Side-chain substitutions in a minibinder against the B0361.4 globin domain

A proline flanked by a cysteine and a leucine is the most distinctive residue of this site on the globin domain of B0361.4, an uncharacterized protein from Caenorhabditis elegans. Its ring offers a rigid, nonpolar surface within a largely helical site.

Target sequence: LVPSLNRLRIQQCFKAAKPSIGDAIMKRAAASRAEMRTMLSKMNEKQIECLGKQMFELITDAVENADKSEKVLTHARQLGGTYASLCPLGFRPDLFAPLADAAIAECVKLDGVHKRCETLSAWSQLFSALFTGVRDGYY

Starting binder, 66 residues: SEDDNLSEEEARRIFRAYIRFQRAFYGGPNTDDLAEFMESIFEQMTLDQKRRAARAFRRILRRFFQ

This is the structural model for those sequences.
């Protein structure tokens, strides 16, 4: 998914991550796009929490298994299929970009102030690859 | 495929086939949460919404089994 040096940076930073980062990602995406906000408004708290948890689990899988691209991309395709089921609630594939941007922004925050620019490239590479898989599973 | 006027029963069967596929392929406690999530979303959908979701899942399943 990413070069070995970037893998170590990401893995070290992600040790600070809590499961709530998925909720933060969903909240940030909803703040950036009205269509995301509208879709989430049609869901109850447990459903929204589940989406956040699924995002957190995918990121965790990607970070821990970065050397096993096929496994991680299969997981990404599963998430894409889940989002395909949300199309009737207002989801569209162009919303994957704001989701990826939100994920990058939240993960960069894990690095602390002094390291954010050093890891932005690594997180961006990870999420670019990851969301290619997510889009594959959606279509 | 445009199948067309899937009954609610057919749409539910496809939906559950996708859930079984995820469990077989991924396993673990998060697939149980996902199944519960998908069942709850499916139950709140109108028939037309159920049809659209089922067609998406059938397309995904066909990709895996072709």
């Amino acid at each position: 998914l990413v070069p070995s040096l970037n893998r170590l940076r990401i893995q070290q930073c992600f040790k600070a991550a809590k499961p709530s980062i998925g909720d933060a990602i969903m909240k940030r995406a909803a703040a950036s796009r009205a269509e995301m906000r509208t879709m989430l408004s049609k869901m109850n708290e447990k459903q929204i929490e589940c989406l956040g948890k699924q995002m957190f689990e995918l990121i965790t899988d990607a970070v821990e298994n970065a050397d096993k691209s096929e496994k991680v991309l299969t997981h990404a395709r599963q998430l894409g299929g889940t989002y395909a089921s949300l199309c009737p609630l207002g989801f569209r594939p162009d919303l994957f970009a704001p989701l990826a941007d939100a994920a990058i922004a939240e993960c960069v925050k894990l690095d602390g102030v002094h390291k954010r620019c050093e890891t932005l490239s690594a997180w961006s590479q990870l999420f670019s690859a990851l969301f290619t898989g997510v889009r594959d599973g959606y279509y | 495929s445009e199948d067309d006027n899937l009954s609610e029963e057919e749409a539910r069967r496809i939906f559950r086939a996708y859930i079984r596929f995820q469990r077989a392929f991924y396993g673990g406690p998060n697939t149980d949460d996902l199944a519960e999530f998908m069942e709850s979303i499916f139950e709140q959908m109108t028939l037309d919404q159920k049809r659209r979701a089922a067609r998406a899942f059938r397309r995904i399943l066909r990709r895996f089994f072709q």

All structures and substitution effects described here come from computation, and none has been measured in the laboratory. In the starting model, the binder's second helix lays F37 and I41 against a patch that includes target M43, Q47 and L86. Its first helix meets target T74 and Q78, and its third runs from the proline, target P88, to target Y139.

Each mutant is made from, and compared with, the best design so far, called the incumbent. Residues belong to the binder unless marked as the target's.

Problem. How does the starting design respond to I41L in the second helix together with R59I in the third?

Solution. The mutant ranks lower and is set aside. I41 rests on target M43, Q47, L86 and L89, while R59 hydrogen bonds to the backbone of target Y138 and Y139. An isoleucine side chain cannot make those bonds, and leucine changes the shape at position 41. The mutant cannot be placed reliably on the target, however, and neither substitution can be singled out.

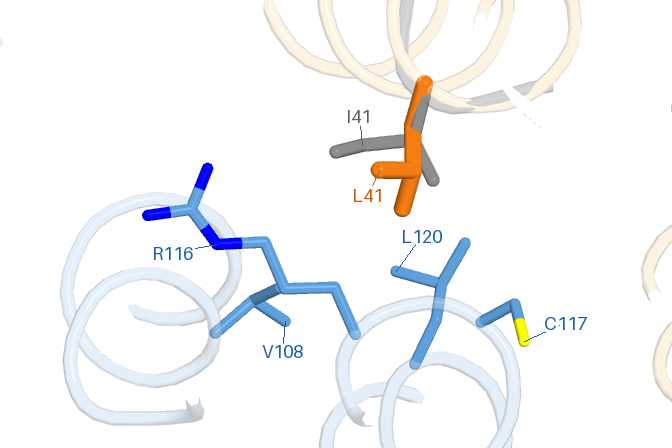
I41L near target V108, R116, C117 and L120, with the old binder laid onto the new pose, the old side chain gray, the new one orange and the target blue. Only one of the repeated predictions is pictured each time, with dashes for its possible hydrogen bonds; the discussion ignores those that don't recur across predictions.

Problem. What does M45Y do in the loop between the second and third helices?

Solution. Computed binding goes up sharply, and this mutant becomes the incumbent. Methionine only grazes target S85 and P88. Tyrosine lies against target P88 and L89 and hydrogen bonds to the backbone of target S85. Aromatic rings pair well with proline, and a ring anchored by a polar bond probably explains the gain, even though Q49 loses its bond to the backbone of target P88.

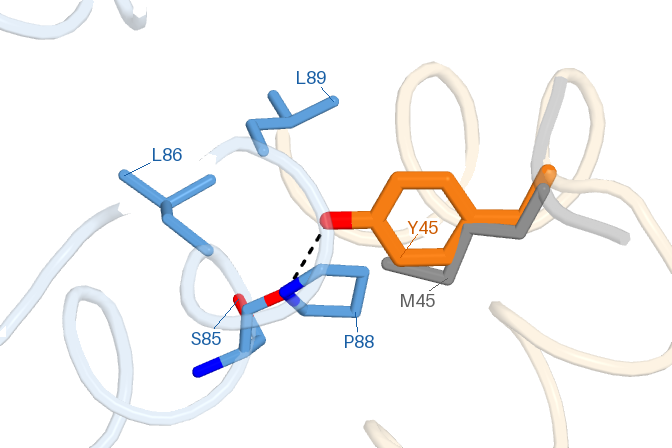
M45Y beside target S85, L86, P88 and L89.

Problem. How does A53I, in the third helix, compare with the incumbent?

Solution. It ranks worse, so alanine stays. Isoleucine presses on target S85 and P88, which alanine scarcely reaches, but neighboring R52 loses its hold on target C87 and P88. The branched side chain may be crowding a space better suited to a small one.

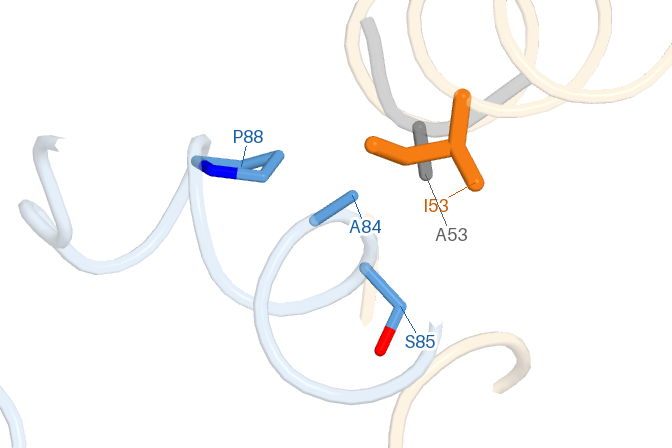
A53I with target A84, S85 and P88.

Problem. What follows when Q49E puts a negative charge in the third helix?

Solution. The substitution is predicted to be tolerated, with about the same rank, and is not kept. Glutamate leans on target P88 just as glutamine does. The two are similar in shape, and this contact seems indifferent to the charge.

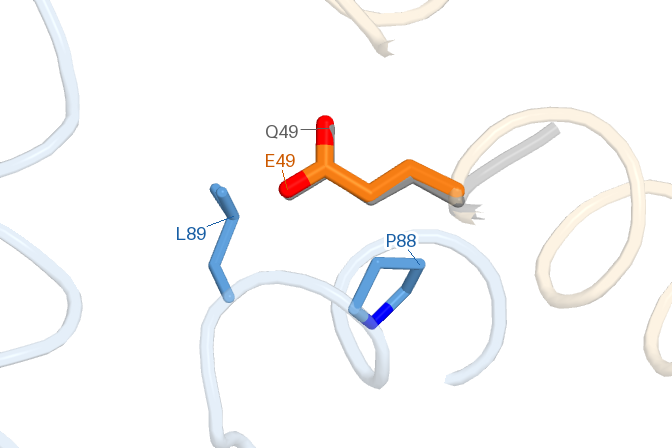
Q49E next to target P88 and L89.

Problem. Where does a mutant carrying A56W and I60M, both in the third helix, rank?

Solution. It ranks far lower. Tryptophan extends alanine's contact with target A84 to target C87 and Y138, and methionine settles on target Y138 and Y139, which isoleucine only brushes. Meanwhile R52, R59 and R63 lose hydrogen bonds to the target backbone. Added bulk plausibly displaces the helix, though the share of each substitution is unknown.

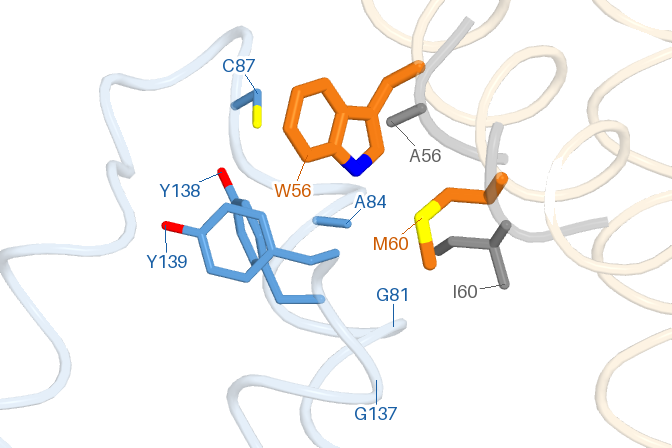
A56W and I60M among target A84, C87, Y138 and Y139.

Problem. What is the effect of D33Y in the second helix?

Solution. Computed binding is essentially unchanged, and the incumbent stands. Aspartate forms a salt bridge with target K53. Tyrosine instead lies along target C50, K53 and Q54 and bonds to the backbone of target C50 and Q54. The new contacts appear to offset the lost charge pair and no more.

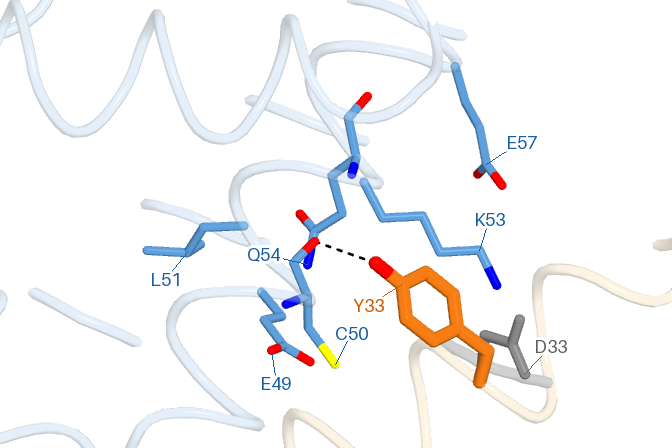
D33Y with target C50, K53, Q54 and E57.

Problem. How does D33E fare when combined with R52L in the third helix?

Solution. The pair ranks slightly higher, and both substitutions are carried forward. Glutamate keeps the salt bridge to target K53 but comes near the like charge of target E57. Leucine stays on target P88 while giving up arginine's bond to the backbone of target C87. These contacts do not explain the small gain, and neither substitution can claim it alone.

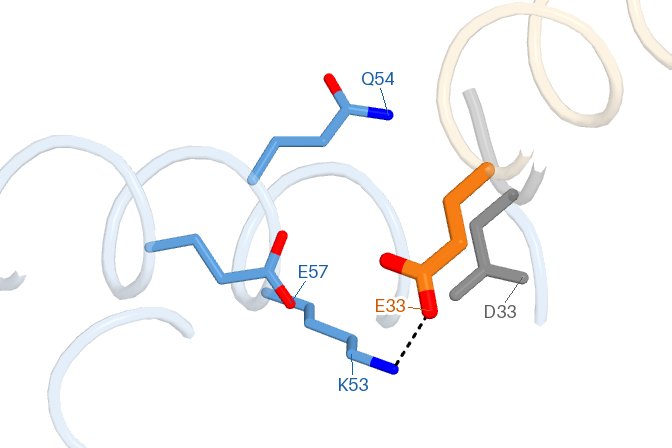
D33E near target K53, Q54 and E57.

Problem. What happens with Y26L in the first helix and Y45M in the loop?

Solution. Together they are predicted to impair binding severely. Y26 covers target T74, R77 and Q78, whereas leucine meets target H75 and Q78. Methionine touches target S85 and P88 but lacks tyrosine's backbone bond and its contact with target L89. The binder shifts, and E33 loses its salt bridge. Undoing M45Y probably contributes, but the cost of Y26L itself is unclear.

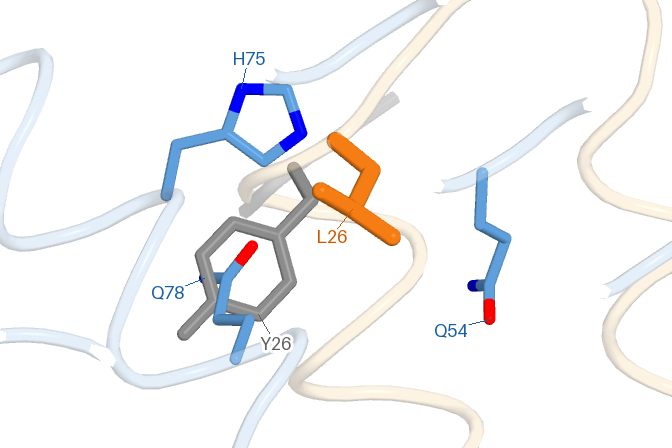
Y26L with target Q54, H75 and Q78, the old binder superimposed on the new pose.

Problem. How do A53F and R59Y, both in the third helix, affect the ranking?

Solution. The mutant ranks far worse. In the incumbent, A53 sits just within reach of target S85 and P88, and R59 bonds to the backbone of target Y138. No dependable model of the new complex emerges. Crowding at position 53 would agree with A53I, but losing the arginine could also matter.

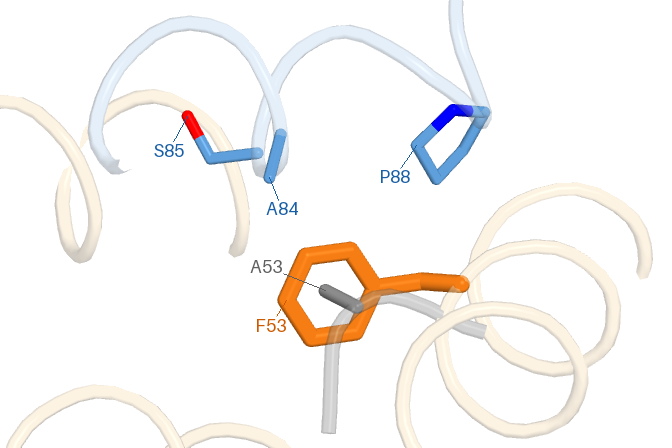
A53F beside target A84, S85 and P88.

Problem. What does shortening a third-helix side chain through Q49N do?

Solution. The rank stays about level, and glutamine is retained. Asparagine still reaches target P88. Since glutamine, glutamate and asparagine perform alike, this position seems to make few demands on length or charge.

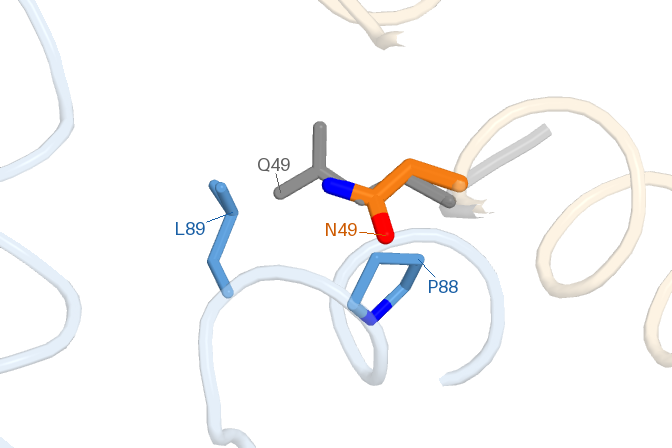
Q49N alongside target P88 and L89.

Problem. How does Q22R in the first helix perform together with Y45M?

Solution. Computed binding goes down steeply. Arginine keeps glutamine's contact with target Q78 and adds hydrogen bonds to that residue's backbone and to target T82. Methionine holds on to target P88 but loses tyrosine's links to target S85 and L89. Whatever arginine contributes, it apparently cannot make up for the missing tyrosine.

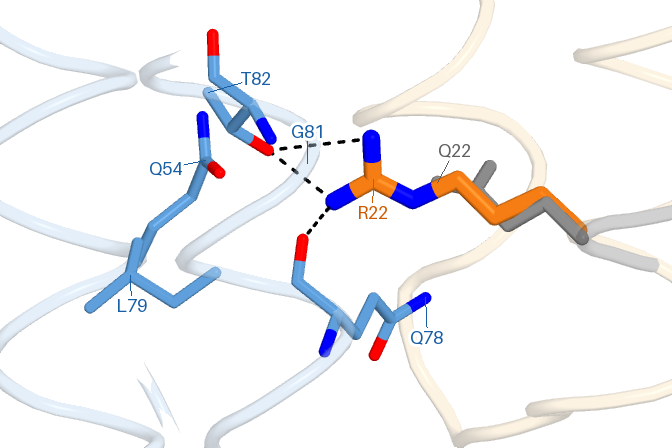
Q22R with target Q78, L79, G81 and T82.

Problem. What is the result of the loop substitution Y45V alone?

Solution. It is predicted to be damaging, and tyrosine remains. Valine hardly reaches target P88 and L89, and its side chain cannot bond to the backbone of target S85. Nonpolar character alone seems insufficient here without tyrosine's reach, ring and hydroxyl.

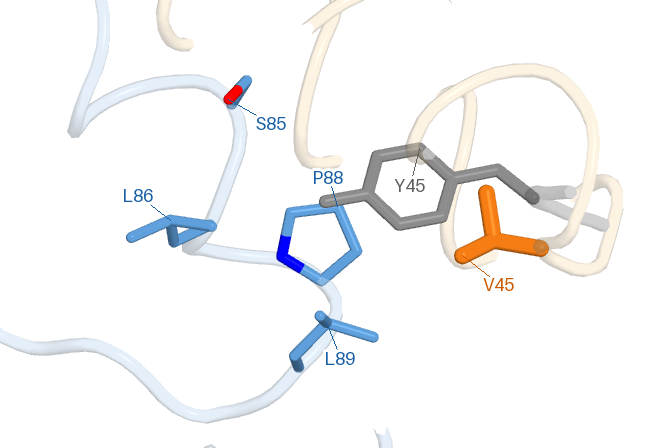
Y45V near target S85, L86, P88 and L89.

Problem. Where does N30R, early in the second helix, place the design?

Solution. N30R is predicted to improve binding, giving a new incumbent. Asparagine makes only glancing contact with target E57 and H75. Arginine lies against target H75 and hydrogen bonds to both it and target Q78. Its length probably brings hydrogen bond donors to partners that asparagine reaches poorly. Elsewhere, Y18 gains a bond to the backbone of target G81.

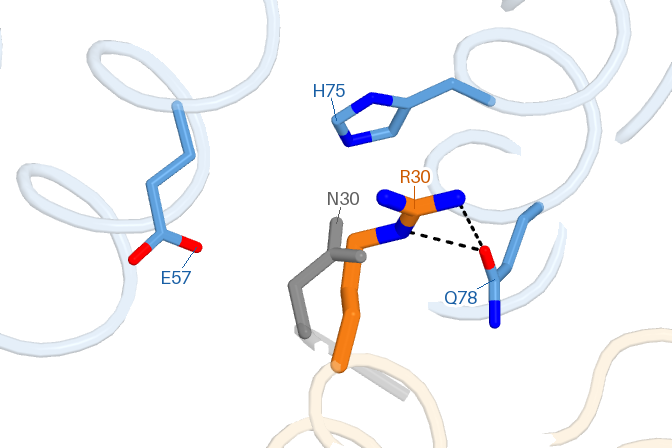
N30R with target E57, H75 and Q78.

Problem. What comes of making L34S and M38N together in the second helix?

Solution. This mutant ranks far below the incumbent. L34 normally rests on target Q54 and Q78, and M38 on target T82 and S85, a reminder that polar residues also offer carbon surfaces for packing. Shorter polar replacements probably leave those surfaces uncovered, but the modelled placement is too uncertain to confirm it.

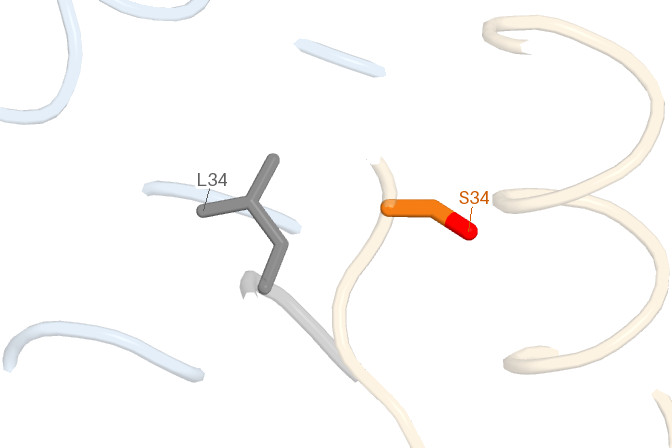
L34S, with the old binder overlaid on the new pose and no target residue near enough to draw.

Problem. How does reversing a second-helix charge with R30E turn out?

Solution. The reversal is predicted to be strongly damaging. Arginine's bonds to target H75 and Q78 disappear, and glutamate merely skims target E57. The lost bonds, perhaps along with repulsion between the acidic groups, would account for the drop.

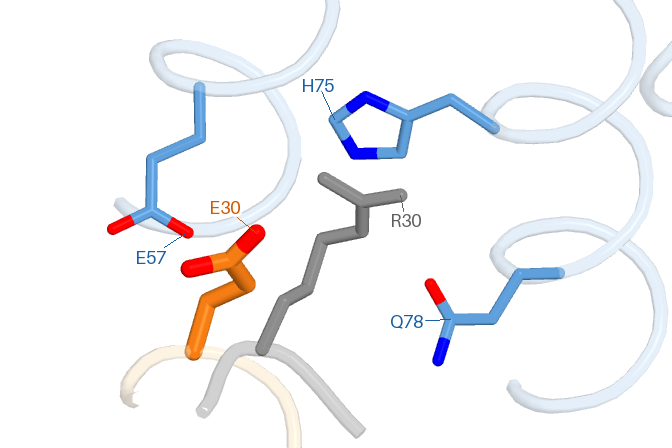
R30E beside target E57, H75 and Q78.

Problem. What about R30H at the same position?

Solution. It ranks about the same, so arginine is kept. Histidine gives up the hydrogen bonds but sits against target E57 and H75, while the backbone of G27 picks up a bond to target Q78. Close contact with target H75 may therefore matter more than a full positive charge.

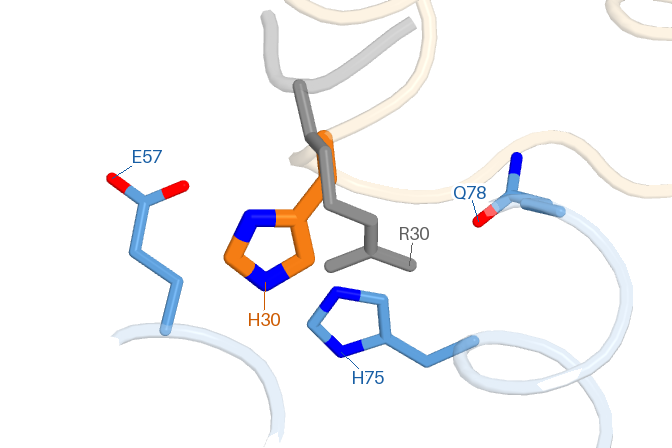
R30H among target E57, H75 and Q78.

Problem. How does the second helix respond to R30T with M38S?

Solution. There is a large fall in computed binding. Threonine touches target E57 in place of target H75 and Q78, and serine makes no lasting contact where methionine covers target T82 and S85. Both side chains look too short for their former partners, though their effects cannot be separated.

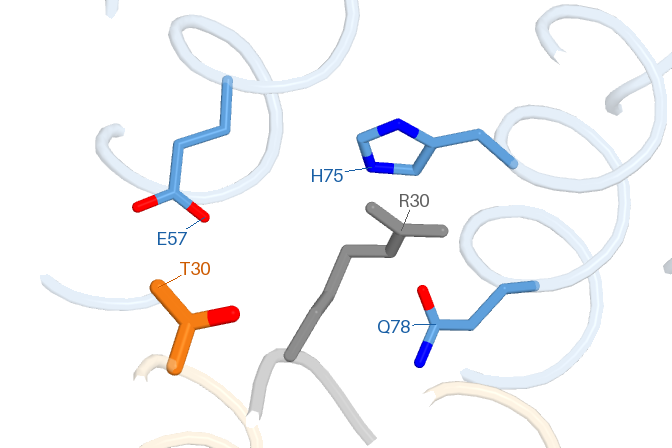
R30T near target E57, H75 and Q78.

Problem. What does M38H do on its own in the second helix?

Solution. The mutant ranks lower and is not adopted. Histidine keeps the contact with target T82 but not with target S85, and R30 loses its packing against target H75 and its bond to target Q78. A flexible, nonpolar methionine probably fits this surface better than a rigid polar ring.

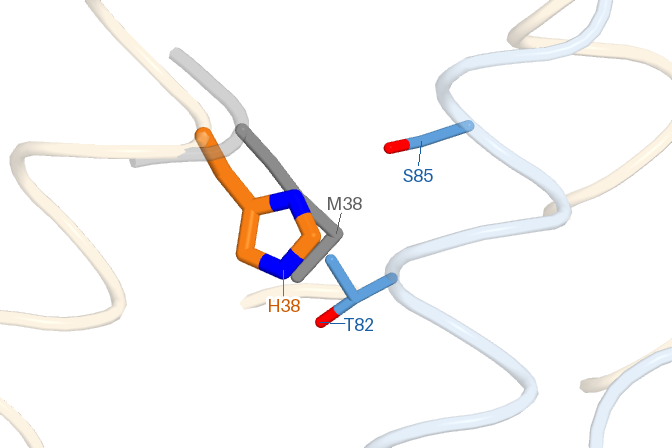
M38H with target T82 and S85.

The best design overall carries N30R, D33E, M45Y and R52L. It ranks far higher than the start, and its interface is predicted with confidence.

Final sequence: SEDDNLSEEEARRIFRAYIRFQRAFYGGPRTDELAEFMESIFEQYTLDQKRLAARAFRRILRRFFQ

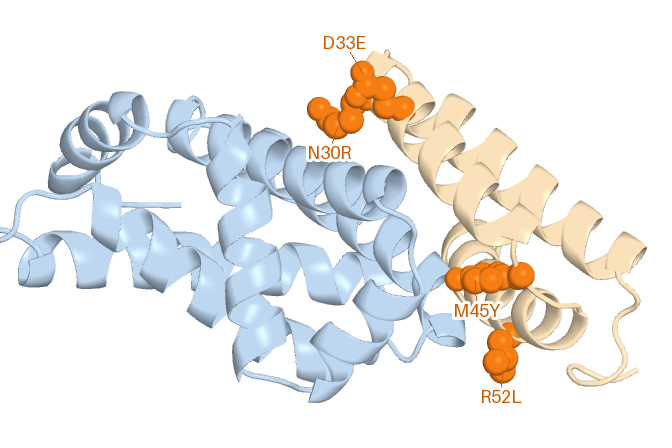
The whole final complex, with the target pale blue, the binder pale orange and the side chains that differ from the start as orange spheres.

For this target, the predictions most clearly favor tyrosine at binder position 45, covering target P88 and L89 and bonding to the backbone of target S85. At position 30 they favor a side chain that lies against target H75, either arginine or histidine. Between these points, L34, F37, M38 and I41 supply nonpolar packing, although only M38 is supported by a single substitution. At the far end, the models place third-helix arginines against the backbone of the target's last residues.

Position 49 accepts glutamine, glutamate or asparagine, and position 33 accepts an acid paired with target K53 or a tyrosine lying along it. The predictions disfavor methionine or valine at 45, glutamate at 30, polar replacements at 38 and extra bulk at 53, with a less certain warning against bulk at 56. Along the third helix, they favor leaving the alanines small, since new contacts there can come at the expense of existing ones.